# Minibinder design against a Flavobacteriaceae NUDIX domain-containing protein

Target sequence: MKRIPSSLIISSGVIIISHDKKILLIKPKGLAKGHFSLPKGMRNENECIKKTALRETFEEVGIELCLEDLGKQYVINYFNKNVLTKRVFCYLVKLTFEKEKKINLVLQKEEVDSCSFYEKEDALELVFWRFKELLKLDEIWS

Starting binder: QELPEEVKEQLRPYVEIIKATGSLSDAQLVDVIIILLDETRADAERLVAENGPEFRAMMIEIAEEIIAEEANQ

All structures and binding effects here come from prediction, not measurement.

## The central loop and the target's N-terminus

The first mutant is D38V/E54Q/E61A. Binder D38 hydrogen-bonds to target S37 and salt-bridges K40, E54 hydrogen-bonds to target S6 and S7, and E61 pairs with target R3 and K81. Introduced into the binder, these mutations compromise predicted affinity. The replacements only graze the target, so lost polar bonds are the likely cost.

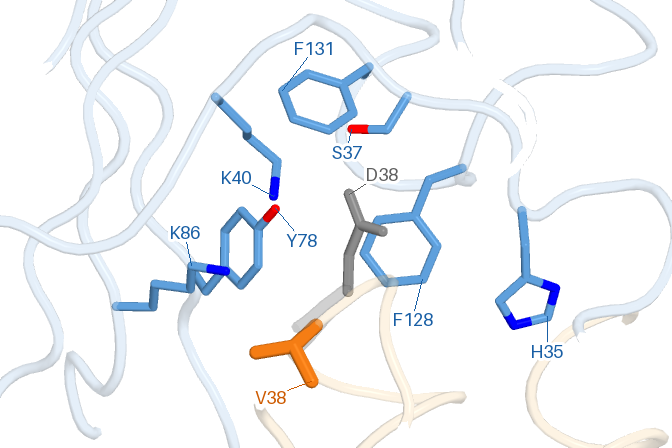
D38V near target S37, K40 and F128, with the old side chain gray, the new one orange and target residues blue. Here and below, any dashes link polar atoms that lie close in one sampled model; the discussion ignores those that don't recur across predictions.

L36E/L37Y/E54S changes E54 and two leucines: L36 bonds through its backbone to target R130, and L37 rests on target Y78 and T85. Introduce it and you get a decline in predicted binding. Y37 reaches target I9, but the R130 and serine bonds disappear, probably outweighing that gain.

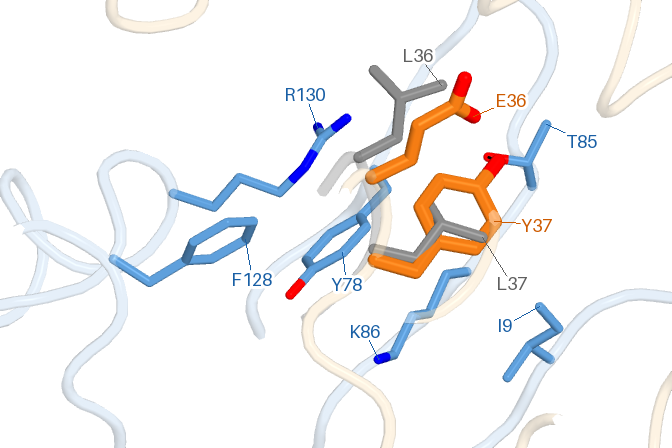
L37Y and L36E near target Y78, T85 and R130.

L37A/R41G/E54W alters positions 37 and 54 again, plus R41, which grazes target G30 and E111. Its predicted association is strongly disfavored relative to the baseline, still the starting design. No reliable pose emerges, leaving the cause uncertain.

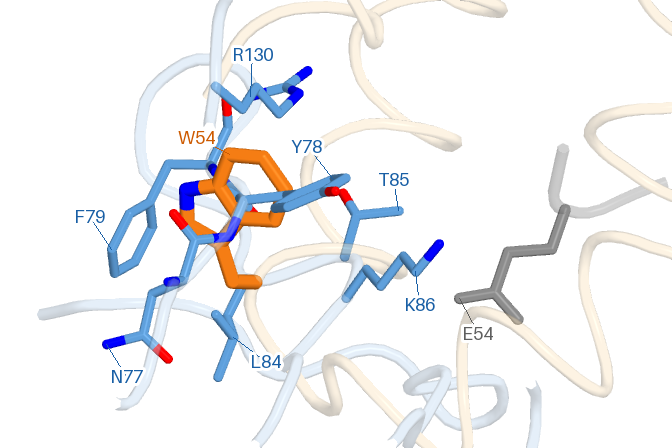
E54W laid onto the earlier design's pose, with target Y78, F79 and T85.

In I34V/L47D/I62T, binder I34 brushes target L31, L47 lies against target I9 and M42, and I62 meets target N80. For predicted binding, the combination is detrimental. Those contacts persist, but D47 puts a charge against hydrophobic side chains, a plausible penalty.

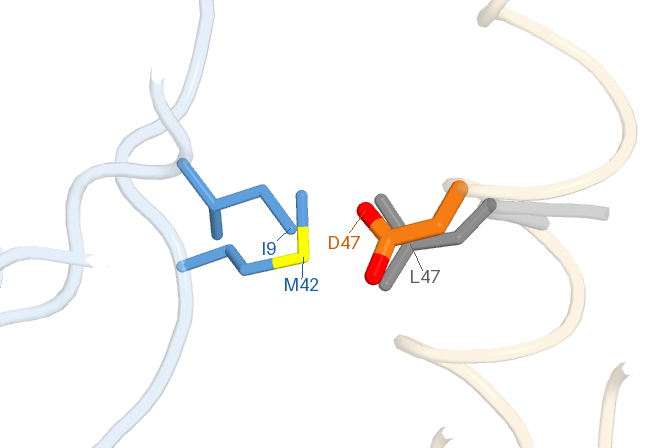
L47D beside target I9 and M42.

## Around target Y78 and E111

L37F/E54G/M58A replaces the leucine on target Y78, the glutamate at the target serines, and M58, which touches target N80. Per the model, binding moves sharply downward. F37 extends its packing to target I9 and K86, but G54 and A58 lose contact, and glycine may also destabilize their helix.

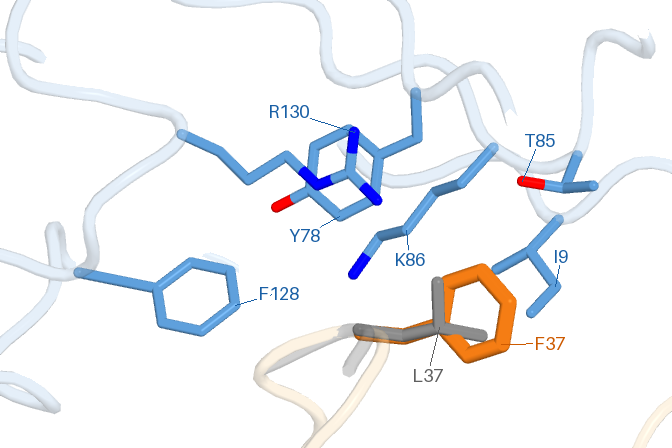
L37F among target I9, Y78, T85 and K86.

Q1M/L37I/E39Y changes L37 along with Q1, loosely near target K81 and W129, and E39, which lies on target M42 and salt-bridges K86. It gives a severely compromised predicted affinity. The model finds no dependable placement, so contacts cannot explain the result.

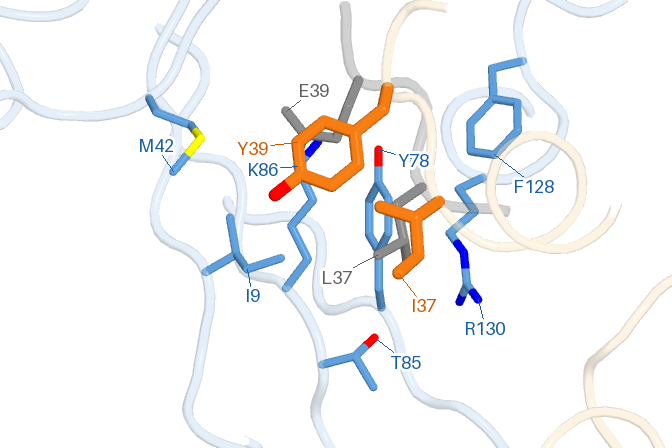
L37I and E39Y near target M42, Y78 and K86.

L37F/T40S/A42S combines the phenylalanine with mutations at binder T40, which contacts target E111, and A42, which only skims it. What you get is an improvement in predicted binding, and this becomes the baseline. F37 spans target I9, Y78, T85 and K86, while both serines hydrogen-bond to E111. Broader packing and hydroxyls suited to a carboxylate may both contribute.

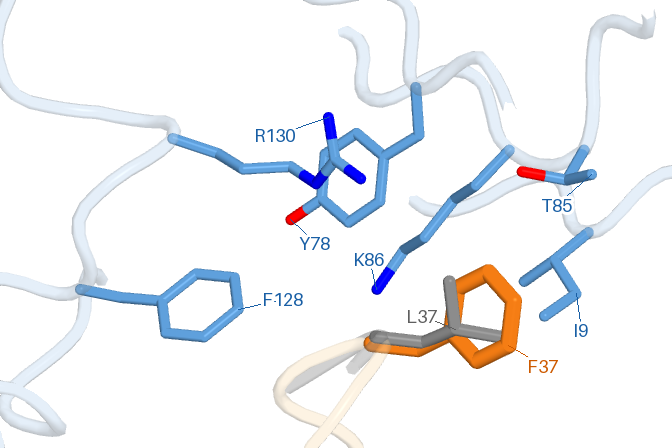
L37F against target I9, Y78, T85 and K86.

I34L/D38V/E61R replaces I34 on target L31, D38 at target S37 and K40, and E61, now just brushing target N80. Its modelled association is disfavored relative to the baseline. V38 keeps the backbone bond to K40 but cannot make the side-chain bonds, and R61 approaches the like charge of target R3. Either could hurt.

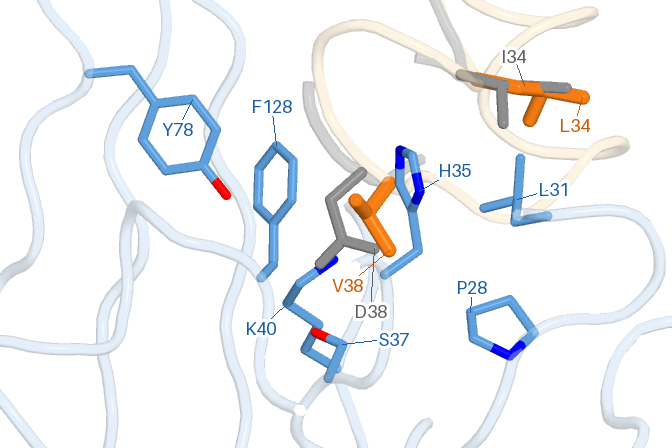
D38V and I34L near target L31, H35, S37 and K40.

F37L/S40T/M58A reverts the ring on target Y78 and the serine at target E111, and shortens M58, now loosely near target N80 and T85. For predicted binding, this is highly detrimental. A58 meets target R3 and I4, but L37 holds only target K86 and T40 makes no bond to E111, suggesting that the reversions matter.

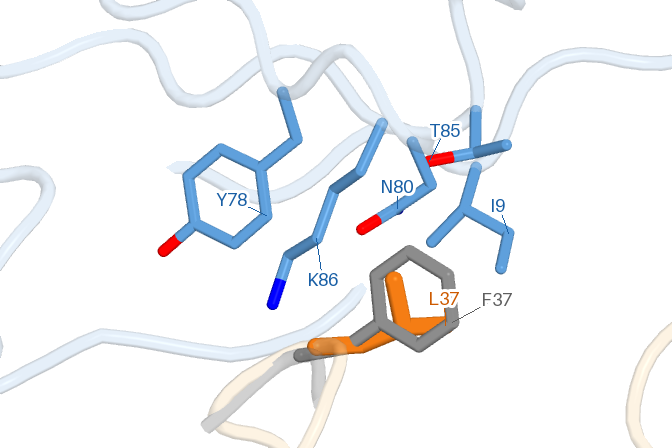
F37L near target I9, Y78, T85 and K86.

## Around target K40, M42 and H35

D38E/E39M/L47R changes the acids paired with target K40 and K86, and the leucine on target I9 and M42. Modelled binding moves far below the baseline. E38 retains its salt bridge, whereas M39 loses the one to K86 and R47 brings charge to a hydrophobic patch. Those two are the likelier causes.

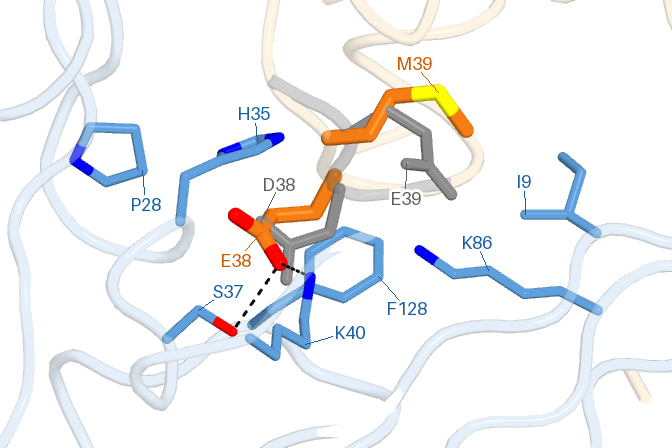
D38E and E39M near target I9, S37, K40 and K86.

P4K/E39V/S42F replaces P4 on target W129, E39 at target K86, and S42 at target E111. The resulting predicted affinity is badly compromised. K4 still meets W129, but V39 cannot pair with lysine and F42 keeps only a backbone bond to E111. The missing polar side chains probably matter.

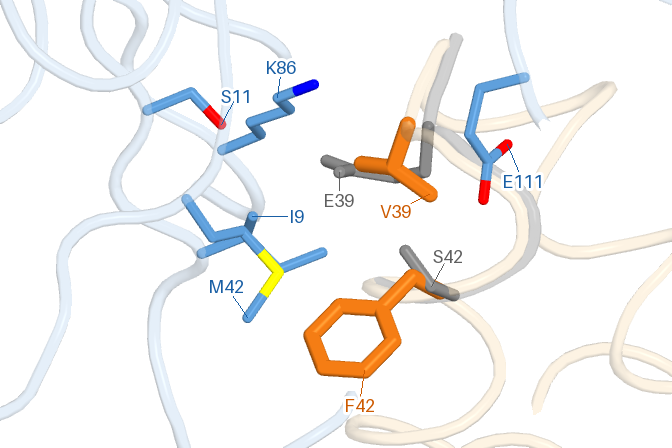
E39V and S42F near target M42, K86 and E111.

In Q10E/F55K/E61Q, binder Q10 hydrogen-bonds to target H35, F55 touches target I9, and E61 grazes target N80. Introduce these and predicted binding improves, giving a new baseline. E10 sits loosely by target K33 and H35, and K55 and Q61 also touch only lightly. The contacts do not explain the gain.

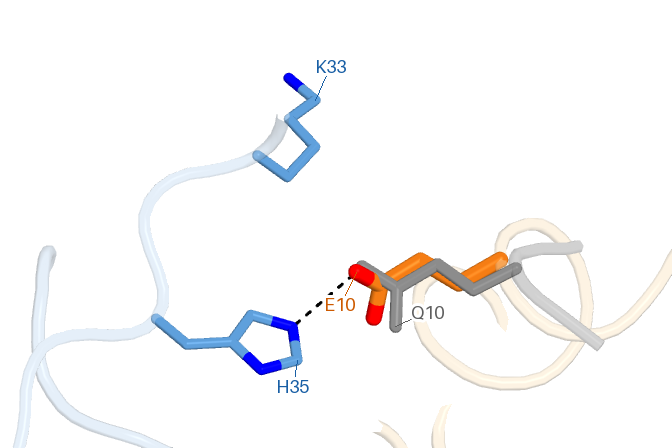
Q10E near target K33 and H35.

V7T/D38N/N51H changes V7 on target W129, D38 at target S37 and K40, and N51, which currently has no stable partner. For this binder, predicted association is favored over the baseline, and all three mutations carry forward. T7 loosens from W129, and H51 meets target S7. N38 trades the K40 salt bridge for a hydrogen bond and also bonds to the target H35 backbone. An amide can donate as well as accept hydrogen bonds, which may suit this site.

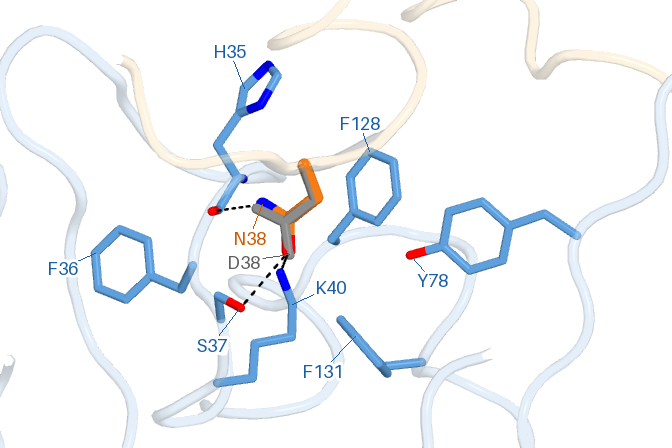
D38N among target H35, S37, K40 and F128.

## The third helix and its preceding loop

R41V/S42K/E54L alters R41 and S42, both bonded to target E111, and E54, which lies along target I4, S6 and S7. For modelled binding, it is very detrimental. The backbone bonds to E111 survive, but K42 does not replace the serine's side-chain bond and L54 only brushes S7. Both losses plausibly contribute.

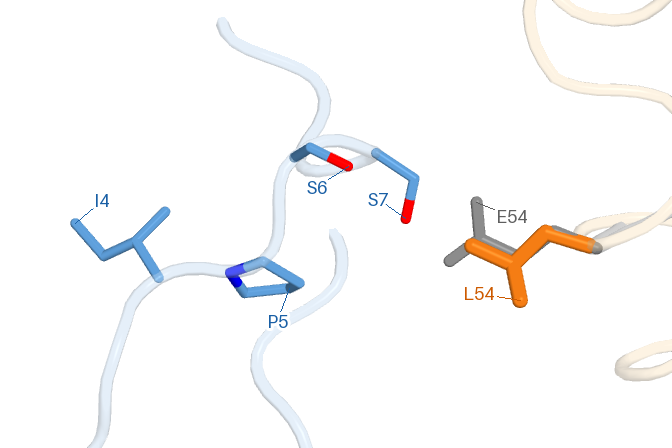
E54L near target I4, S6 and S7.

E2P/N38D/M58R replaces E2, lightly touching target W129, N38, bonded to the target H35 backbone, and M58, grazing target N80. Per the model, binding drops steeply. D38 regains the K40 salt bridge but loses H35, R58 meets target P5 and S6, and binder F37 slips off target I9 and T85. This fits a preference for N38 without isolating it.

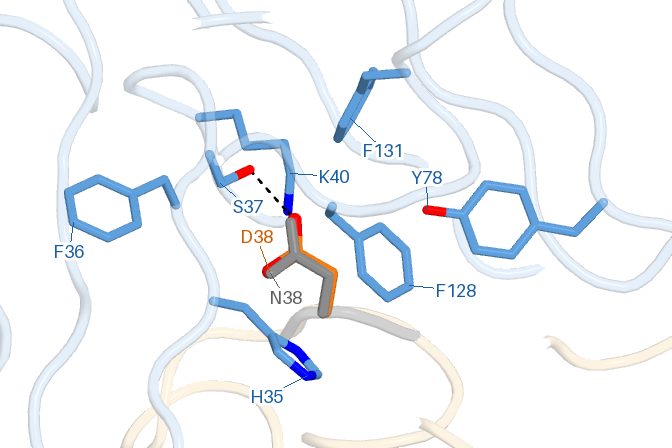
N38D near target H35, S37 and K40.

E39Y/D43F/E54H removes the acids at target K86 and S7, along with D43, which bonds to the target M42 backbone. Predicted affinity is greatly compromised. Y39 and F43 offer packing without those bonds, H54 disengages, and the pose shifts, loosening binder F37. The acids probably help position the binder.

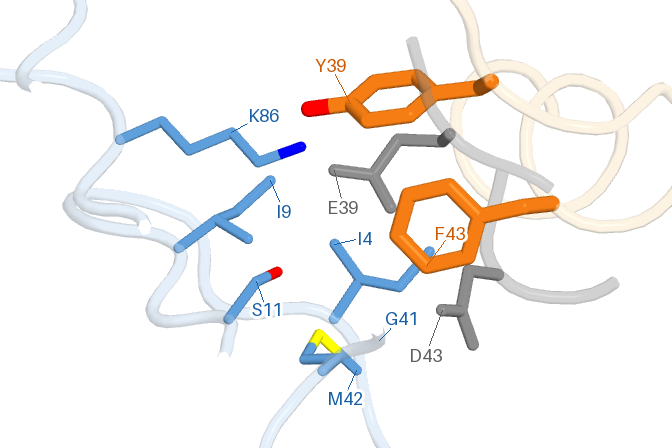
E39Y and D43F near target I4, M42 and K86.

N38W/H51L/K55V changes N38 at target H35, S37 and K40, H51 against target S7, and K55, now bonded to the S7 backbone. What you get is a large decline in predicted binding. W38 adds packing with target P28 but lacks the side-chain bonds to S37 and K40, while L51 and V55 largely let go. Added bulk seems a poor substitute for these polar contacts.

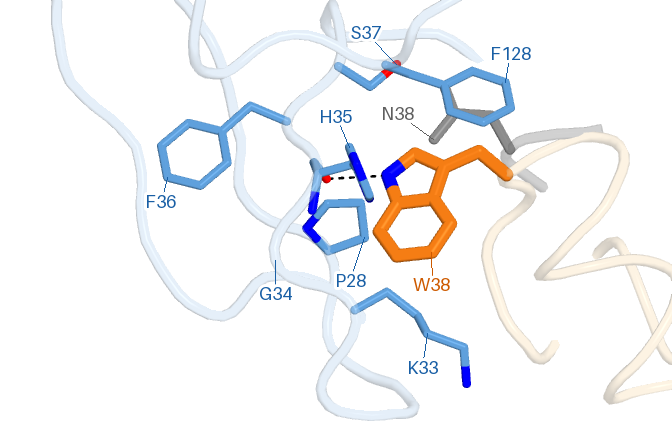
N38W near target P28, H35, S37 and F128.

E39A/E54W/M58Q replaces E39 at target M42 and K86, E54 at target S7, and M58 near target N80. Its predicted association is disfavored relative to the baseline. Q58 skims target T85, and neither A39 nor W54 holds a contact, again pointing to the glutamates.

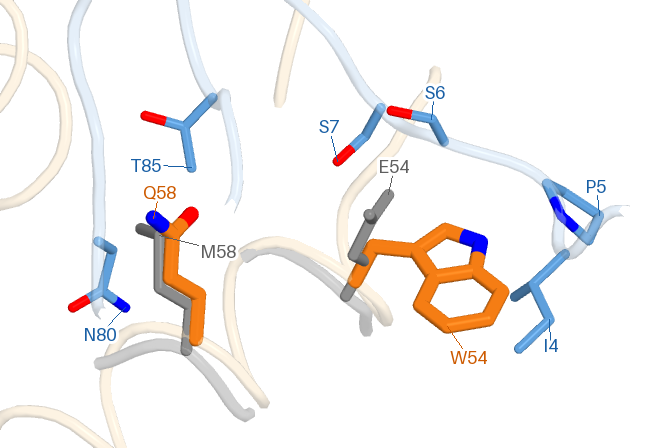
E54W and M58Q near target S6, S7, N80 and T85.

## What the target wants

The best design carries V7T/Q10E/L37F/D38N/T40S/A42S/N51H/F55K/E61Q. It is predicted to bind far better than the start, with a confidently modelled interface.

Best binder: QELPEETKEELRPYVEIIKATGSLSDAQLVDVIIILFNESRSDAERLVAEHGPEKRAMMIQIAEEIIAEEANQ

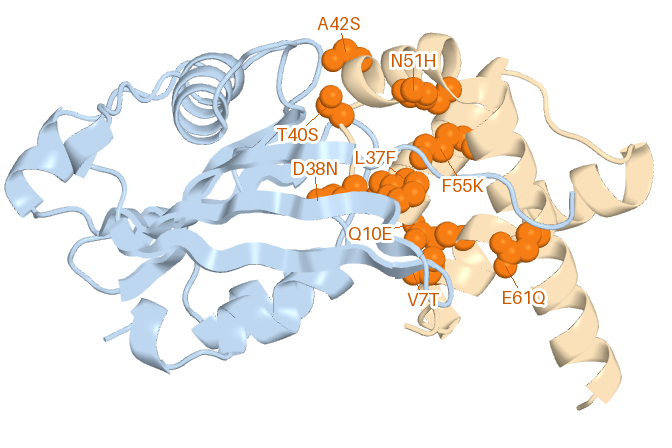
The final complex, with the target pale blue, the binder pale orange and side chains differing from the start as orange spheres.

Mutations always come in groups here, so single-position preferences are inferences. The predictions favor a hydrophobic core of binder F37, across target I9, Y78, T85 and K86, and L47, on target I9 and M42.

Around it they favor precise polar contacts: N38 to target H35, S37 and K40, E39 to target K86, small hydroxyl side chains at 40 and 42 near target E111, and D43 to the target M42 backbone. Binder H51, E54 and K55 gather around target S7, with P4 on target W129 and E10 at target H35 as further contacts.

The predictions argue against charge at binder position 47 and bulky or hydrophobic replacements at 38 and 42. Every mutant that replaces E39, E54 or M58 is predicted to bind worse, although the light contacts of M58 offer little explanation for keeping it.